The target is an anti-sigma factor NepR domain-containing protein from Bradyrhizobium.

Target sequence: MNQDDDHELEEMFVGEMTEGYLDGRKEDSPEPSANRSQSYCHGFANGRDDLAKSPRLPAFMLRILAELAIKEDVRKLRAGRLH

Starting antibody Fv, with heavy (HC) and light (LC) chains each numbered sequentially: VH: QVQLVQSGAEVKKPGASVKVSCKASGYTSITDLINWVRQATGQGLEWMGWMLPSLGRTGYAQKFQGRVTMTRNTSISTAYMELSSLRSEDTAVYYCARWDLLKILYGTDYSDVWGQGTTVTVSS VL: QSVLTQPPSVSAAPGQKVTISCSGSSSNIGKYDVYWYQQLPGTAPKLLIYSNNKRPSGIPDRFSGSKSGTSATLGITGLQTGDEADYYCGTFEDGDDFIVVFGGGTKLTVL

The two are predicted to dock like this:
């Protein structure tokens, strides 16, 4: 039950990361607002890097960042649910 | 407003080990990466490795592979660096430093946090 | 012997400007973002420039960074005596995970 809920939340944030990536690939997209998820912001930054063909960090570090962004977004969402 | 407070100075003999602690106070993030950097007197910065407290993962500079171990205790927000088989060349100030990986890479307002340093003296 | 090469020292009078170079290779500066650190005497290093040319909040705009090819440059204008410090460049290399590499440091003296 709770493991299925975690998987579902993680997939939702993978979706936000994909949305961010697609937006970051567009030259005239605005920078992410303060209320966007960390997953969205990570995806957006990767989209900007691909648009510029200019990686900024080693690929291993980017994979760690993706995992951490999703975990932090799930943590924040669950903390709001525990009122 | 995170602060990093390190353990006090150590004097060791060659062949011994030292374990330096680095306690975070204030708010921390799962994206915090703790780096360990040392500096011998009058010398430059030397990176020793990284520790990701949230996942318990580490990476060590090749020079220290086999002699260094980085650990953490998340319940007290503390990272540790242990260096074994000490030699006189290991005499240095040892720093911990926090990088917020998402903010350093993708943020618009970032600054790092460093501990105050821990002097380790290795003498016979 | 540092992976990144910096001049050992630079100096200038108050009010003048200096640049500090950082030379690397295609495996580090040519691939990855460059970071600059200021270390005032007796203190821990402090991030001065990140992502080649961005300033942390609180760093005045007389500090600037740039990168071209396999080299990076820290620029400081309007020199003040409080700018006397050691300055380090840093970046990444590939490894099993990743590697952090630093320059040897540059001592800035303000006459």
């Amino acid at each position: 039950m709770n493991q299925d809920d975690d998987h579902e939340l993680e997939e939702m944030f993978v979706g936000e990361m994909t949305e961010g990536y697609l937006d970051g690939r567009k030259e005239d997209s605005p920078e992410p607002s303060a209320n966007r998820s960390q997953s969205y912001c990570h995806g957006f930054a990767n989209g900007r890097d691909d648009l510029a063909k200019s990686p900024r960090l080693p690929a291993f570090m980017l994979r760690i960042l993706a995992e951490l962004a999703i975990k932090e977004d799930v943590r924040k969402l669950r903390a709001g649910r525990l009122h | 407003q995170v602060q990093l407070v390190q353990s006090g100075a150590e004097v060791k003999k060659p062949g011994a080990s030292v374990k330096v602690s680095c306690k975070a106070s204030g708010y921390t993030s799962i994206t915090d990466l703790i780096n360990w950097v040392r500096q011998a007197t009058g010398q430059g910065l030397e990176w020793m490795g990284w520790m990701l407290p949230s996942l318990g993962r580490t990476g060590y500079a090749q020079k220290f592979q086999g002699r260094v171990t980085m650990t953490r205790n998340t319940s007290i927000s503390t990272a540790y660096m242990e260096l074994s088989s000490l030699r006189s060349e290991d005499t240095a100030v040892y720093y911990c430093a926090r990088w917020d990986l998402l903010k350093i890479l993708y943020g618009t307002d970032y600054s790092d946090v460093w501990g105050q340093g821990t002097t380790v003296t290795v003498s016979s | 012997q540092s992976v990144l090469t910096q001049p050992p020292s630079v100096s200038a009078a108050p009010g003048q400007k200096v640049t500090i170079s950082c030379s690397g290779s295609s495996s580090n500066i040519g691939k990855y973002d460059v970071y600059w650190y200021q270390q005032l005497p007796g203190t821990a290093p402090k991030l001065l420039i990140y992502s080649n040319n961005k300033r942390p909040s609180g760093i005045p705009d007389r500090f600037s960074g740039s990168k071209s090819g396999t080299s990076a440059t820290l620029g400081i204008t309007g020199l003040q005596t409080g700018d006397e410090a050691d300055y380090y460049c840093g970046t990444f290399e590939d490894g099993d995970d990743f590697i952090v590499v630093f320059g040897g440091g540059t001592k800035l003296t303000v006459l």

Every structure and binding outcome here is a computed prediction, not a measurement.

The first mutant was LC D97N, in CDR-L3, where the aspartate rested against F60 on a target helix. With this mutation made, the predicted interaction stayed at the level of the starting design. Asparagine kept the F60 contact, which suggested that the negative charge mattered little on its own.

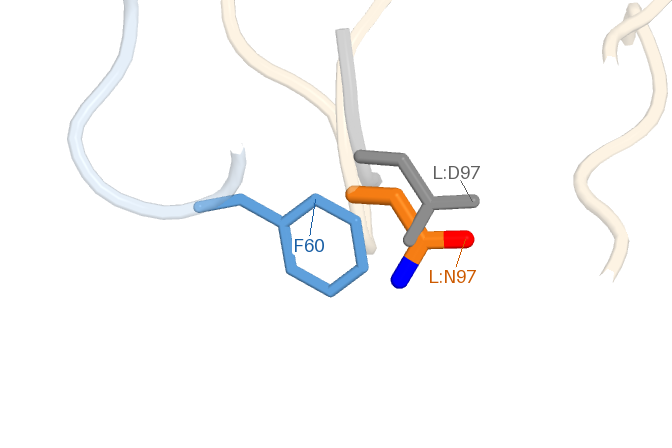
LC D97N beside target F60, with the old side chain in gray, the new one in orange and the target in blue. In every panel, a dashed line is a polar contact in that particular model; some don't hold up in repeat predictions, and the text doesn't count them.

HC T31L changed a CDR-H1 threonine that touched target L68. Judged against the starting design, the mutant's modelled hold on the target was neither firmer nor looser. Leucine also met L68 but found no new partner, so its extra hydrophobic bulk apparently went unused.

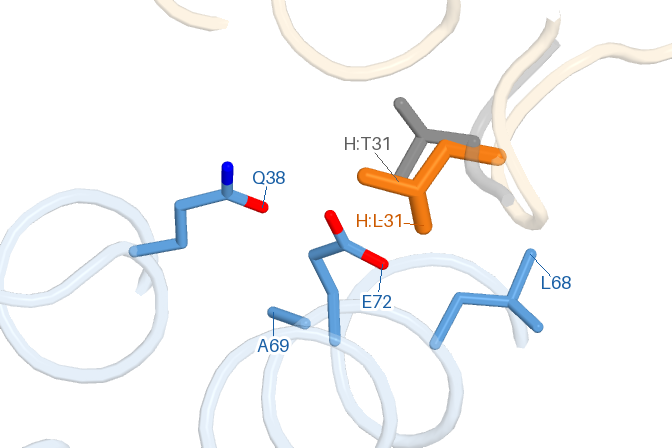
HC T31L with target Q38, L68, A69 and E72.

LC D97T returned to the aspartate lying against target F60. This form was predicted to bind better than the starting design, and it became the working design. Threonine touched the same residue, so the contacts alone did not explain the gain. Its compact pairing of a methyl and a hydroxyl may have suited a partly exposed spot beside the aromatic ring.

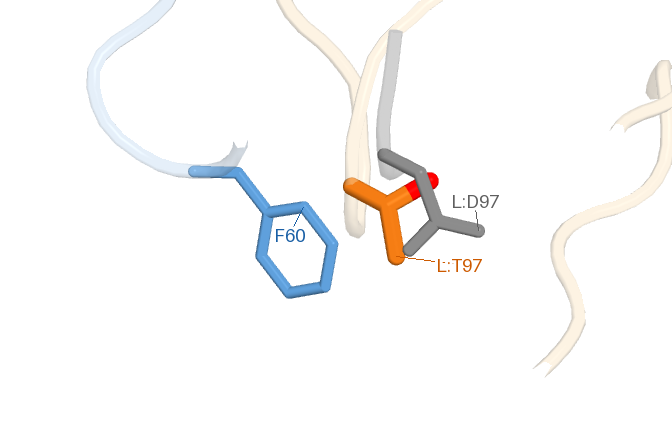
LC D97T next to target F60.

One position along, LC F98I replaced a phenylalanine nestled against target P58, F60 and M61. The mutation weakened predicted binding and was dropped. Isoleucine still reached F60 and M61 but lost P58. The broad ring probably bridged the target's loop and the neighboring helix in a way the smaller side chain could not.

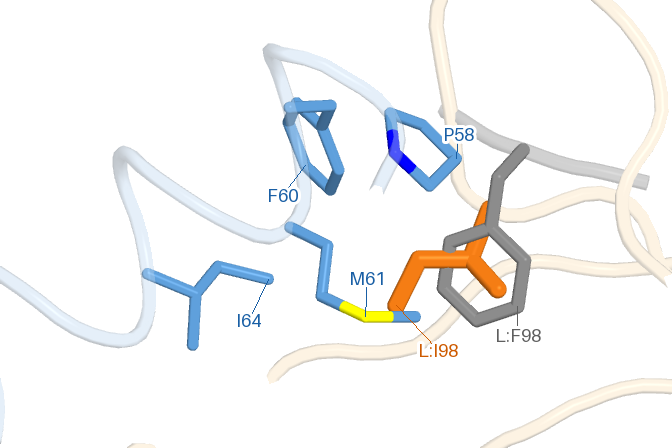
LC F98I among target P58, F60, M61 and I64.

LC T97V swapped the hydroxyl of the threonine touching target F60 for a methyl. Computed binding after this change was worse than that of the working design, so threonine stayed. The mutant could not be placed on the target with confidence, leaving its contacts unknown. Since valine and threonine have nearly the same shape, the result tentatively pointed to a role for the hydroxyl.

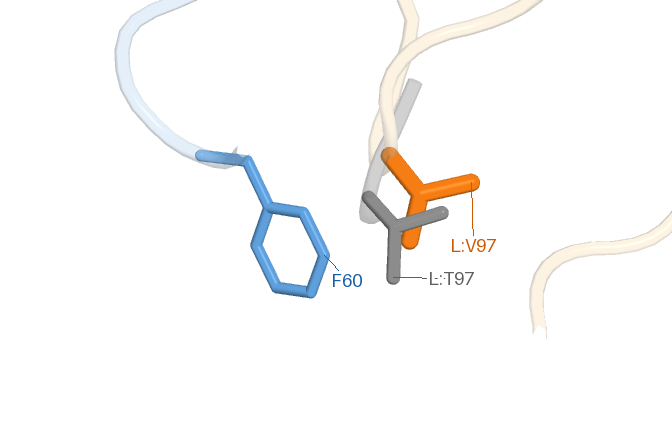
LC T97V shown with target F60.

In CDR-H3, HC L105Y altered a leucine that lay against target R56, L57 and L62 and hydrogen-bonded to R56 through its backbone. Once the mutation was made, the predicted interaction was strengthened, and it joined LC D97T in the working design.

Tyrosine kept those contacts and extended to target H42, A45, D49 and L65. It also formed hydrogen bonds with the side chains of N46 and D49 and the backbone of A45 and N46. The site seemed to suit a long side chain with a polar tip, the ring covering the target's leucines while the hydroxyl reached polar groups beyond them.

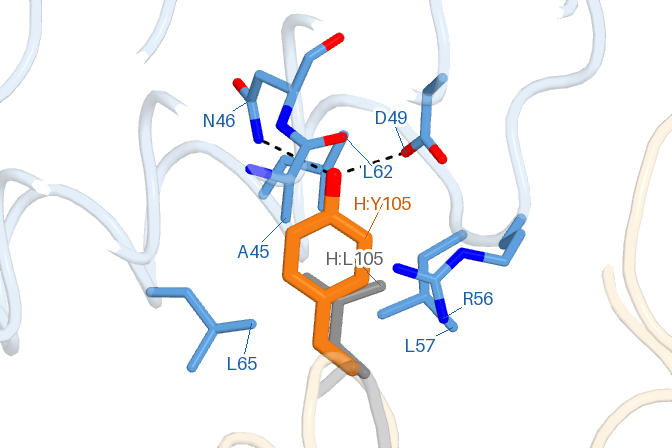
HC L105Y with target A45, N46, D49, R56, L57, L62 and L65.

Next door, HC Y106D put a short, charged residue in place of a tyrosine that leaned on target C41, H42 and A45. Compared with the working design, its expected grip was no tighter and no weaker, and the mutation was not kept. Aspartate made no lasting contact with the target, implying that the tyrosine's packing had contributed little overall.

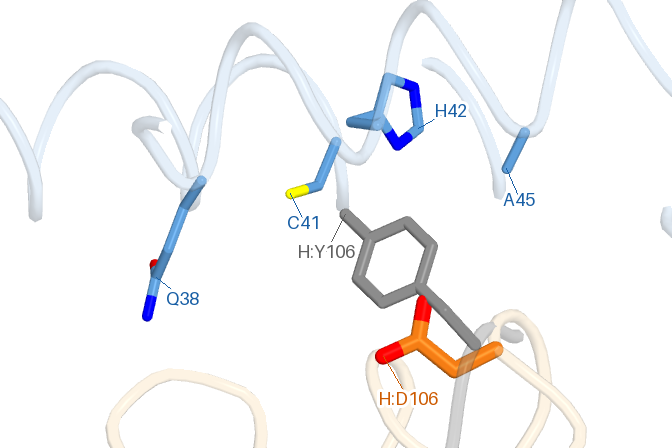
HC Y106D with target Q38, C41, H42 and A45.

LC F98V revisited the phenylalanine spanning target P58, F60 and M61. In the prediction, this form performed worse against the target than the working design and was set aside. Like isoleucine, valine held on to F60 and M61 but missed P58. Elsewhere, HC L102 gained contact with target L65, while HC Y106 lost target H42 and A45, and LC D33 lost its backbone hydrogen bond with target R56. Removing the ring may therefore have shifted how the whole antibody sat.

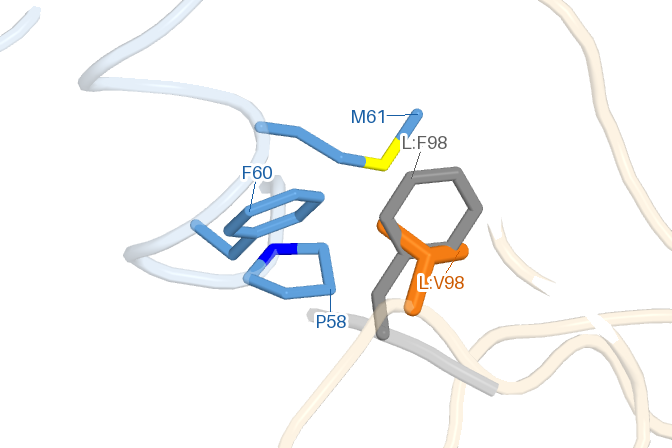
LC F98V alongside target P58, F60 and M61.

HC T31Y introduced an aromatic ring at the CDR-H1 threonine, which by now touched target L65 as well as L68. The mutation strengthened predicted binding and was carried into the working design. Tyrosine met the same leucines, perhaps covering them more fully with its flat face.

Other contacts moved too. HC L55 picked up target E67, and HC Y106 formed hydrogen bonds to target Q38 and the C41 backbone. HC L101 lost target M61, while HC Y105 gave up its packing against target D49 and its bond to the A45 backbone. The benefit could not be traced to any single contact.

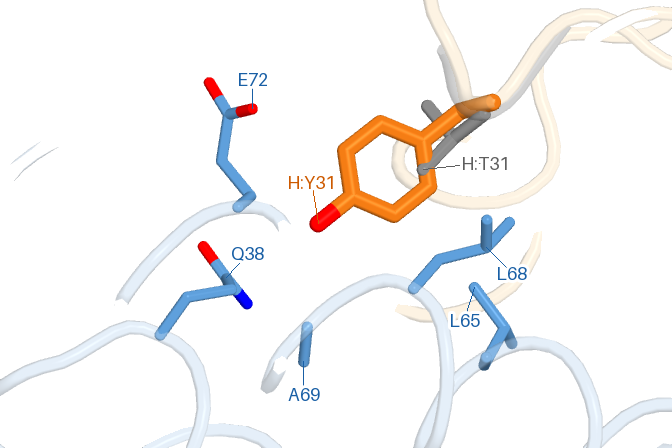
HC T31Y with target Q38, L65, L68, A69 and E72.

LC F92Y added a hydroxyl to a CDR-L3 ring that sat against target L57, P58 and M61. Modelled binding afterward was on par with the working design, which kept its phenylalanine. Tyrosine made the same contacts without adding a hydrogen bond to the target, so the ring was probably doing the work in both cases.

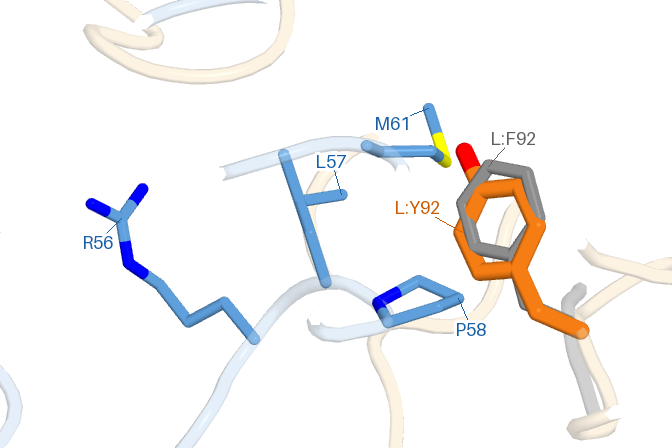
LC F92Y near target R56, L57, P58 and M61.

HC L102N placed a polar amide at a CDR-H3 position where leucine only grazed target Q38 and L65. With the change in place, the predicted interaction matched that of the working design, and leucine was retained. Asparagine brushed the same residues just as lightly, consistent with a peripheral position. HC Y31 gained packing and a hydrogen bond with target E72, HC Y105 gained a bond to target N46, and HC Y106 lost its bond to the target's C41 backbone, all without evident net effect.

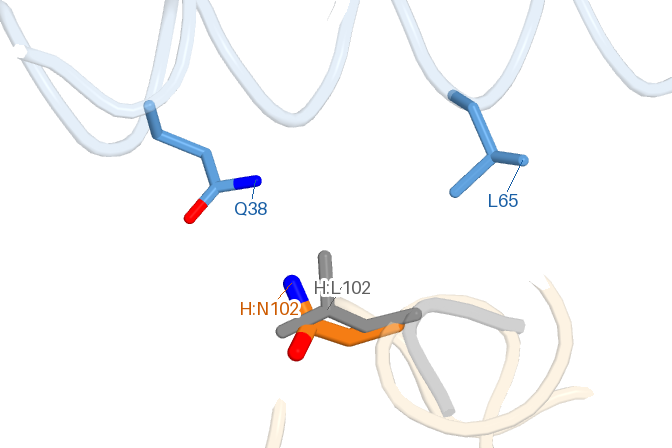
HC L102N with target Q38 and L65.

HC I30L moved the branch point of a CDR-H1 side chain in contact with target L68. Set against the working design, the mutant's computed hold was about equally firm, and it was not adopted. Leucine lay against target K71 and E72 instead, and HC Y31 again gained packing and a hydrogen bond with E72. One patch of the helix appeared to have been traded for another of similar value.

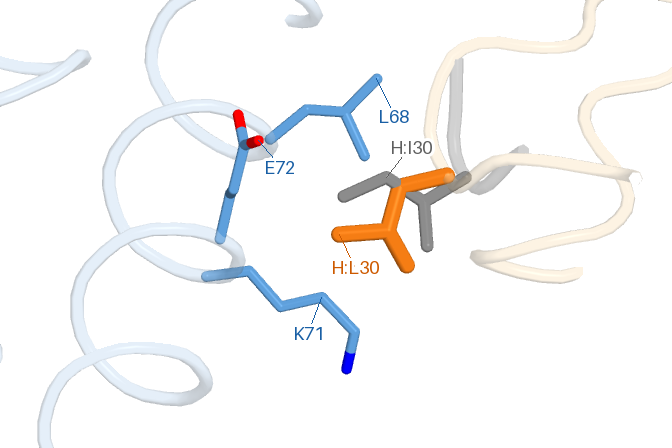
HC I30L beside target L68, K71 and E72.

HC Y106L replaced a tyrosine that now rested on target C41 and A45 and hydrogen-bonded to Q38 and the backbone of C41 and H42. This form was predicted to perform about as well as the working design, which stayed as it was. Leucine only skimmed Q38 and A45, and HC Y105 lost its hydrogen bond to target D49. As with aspartate here, contacts vanished at little apparent cost, possibly because water can satisfy exposed polar groups about as well.

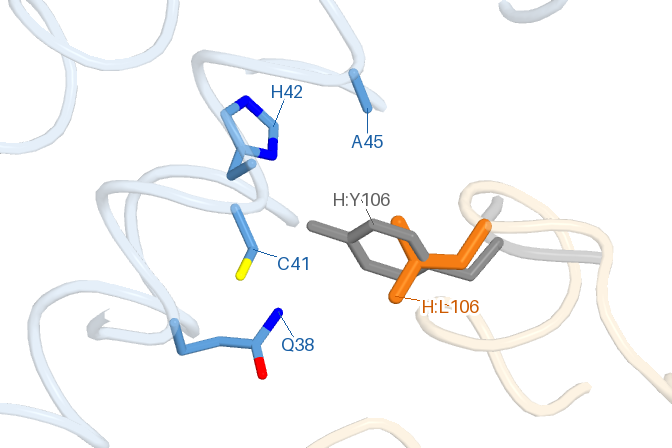
HC Y106L shown with target Q38, C41, H42 and A45.

In CDR-L1, LC K31V exchanged a lysine that made only glancing contact with P55 in the target's loop. The mutation left predicted binding essentially unchanged and was not taken forward. Valine did settle against P55, but a small hydrophobic contact at the rim was presumably too little to matter.

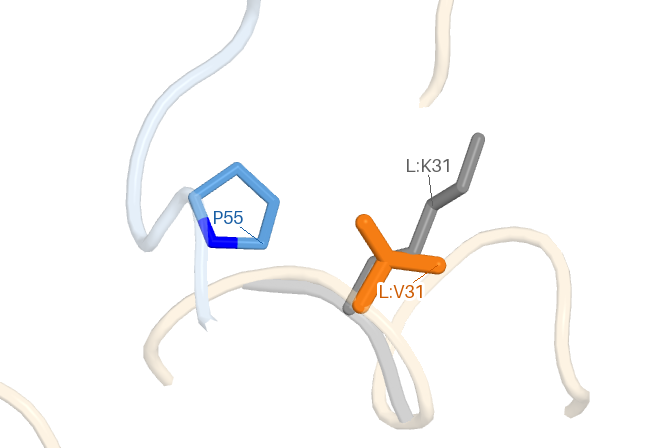
LC K31V next to target P55.

HC R57K changed the CDR-H2 arginine that formed a salt bridge with target E67. Expected binding after the swap was level with the working design, so arginine remained. Lysine preserved the salt bridge, suggesting that either positive side chain could serve.

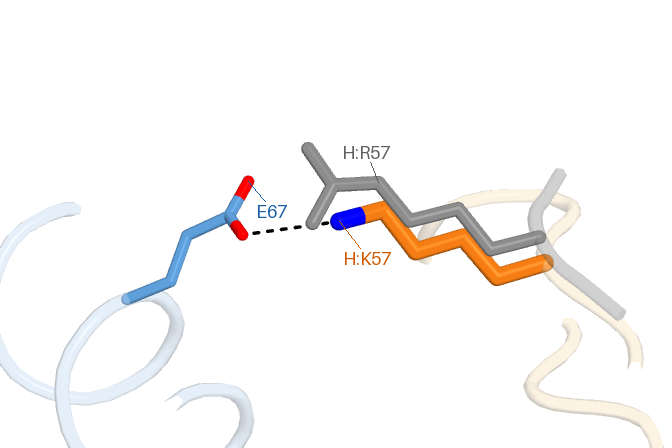
HC R57K with target E67.

The best design overall combined LC D97T with HC T31Y/L105Y. It was predicted to bind far better than the starting antibody, although confidence in its modelled interface was only moderate.

Final sequence: VH: QVQLVQSGAEVKKPGASVKVSCKASGYTSIYDLINWVRQATGQGLEWMGWMLPSLGRTGYAQKFQGRVTMTRNTSISTAYMELSSLRSEDTAVYYCARWDLLKIYYGTDYSDVWGQGTTVTVSS VL: QSVLTQPPSVSAAPGQKVTISCSGSSSNIGKYDVYWYQQLPGTAPKLLIYSNNKRPSGIPDRFSGSKSGTSATLGITGLQTGDEADYYCGTFEDGDTFIVVFGGGTKLTVL

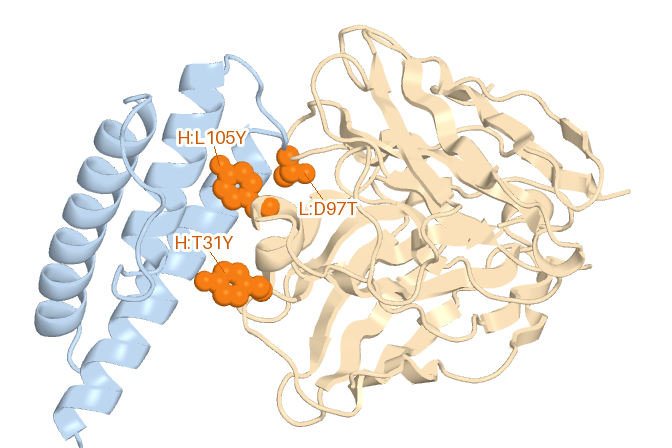
The whole final complex, with the target in pale blue, the antibody in pale orange and the side chains of LC D97T and HC T31Y/L105Y as orange spheres.

Taken together, the predictions favored aromatic side chains over the target's hydrophobic stretch from L57 to L68. Tyrosine at HC 105 linked that surface to the polar N46 and D49. Tyrosine at HC 31 covered target L65 and L68, at a position where leucine had brought no gain in the starting design. Around target P58 and M61, LC 98 did best as phenylalanine, while LC 92 accepted phenylalanine or tyrosine. Beside target F60, LC 97 favored the small, partly polar threonine over aspartate or asparagine. Either arginine or lysine at HC 57 paired with target E67, and the backbones of HC Y105 and LC D33 held target R56, though the need for these polar links was never tested directly.

The changes to avoid, by these predictions, were shrinking LC F98 to a branched aliphatic residue and replacing LC T97 with the wholly nonpolar valine. HC 30, HC 102, HC 106 and LC 31 tolerated the substitutions tried without benefiting from them, even when contacts came or went.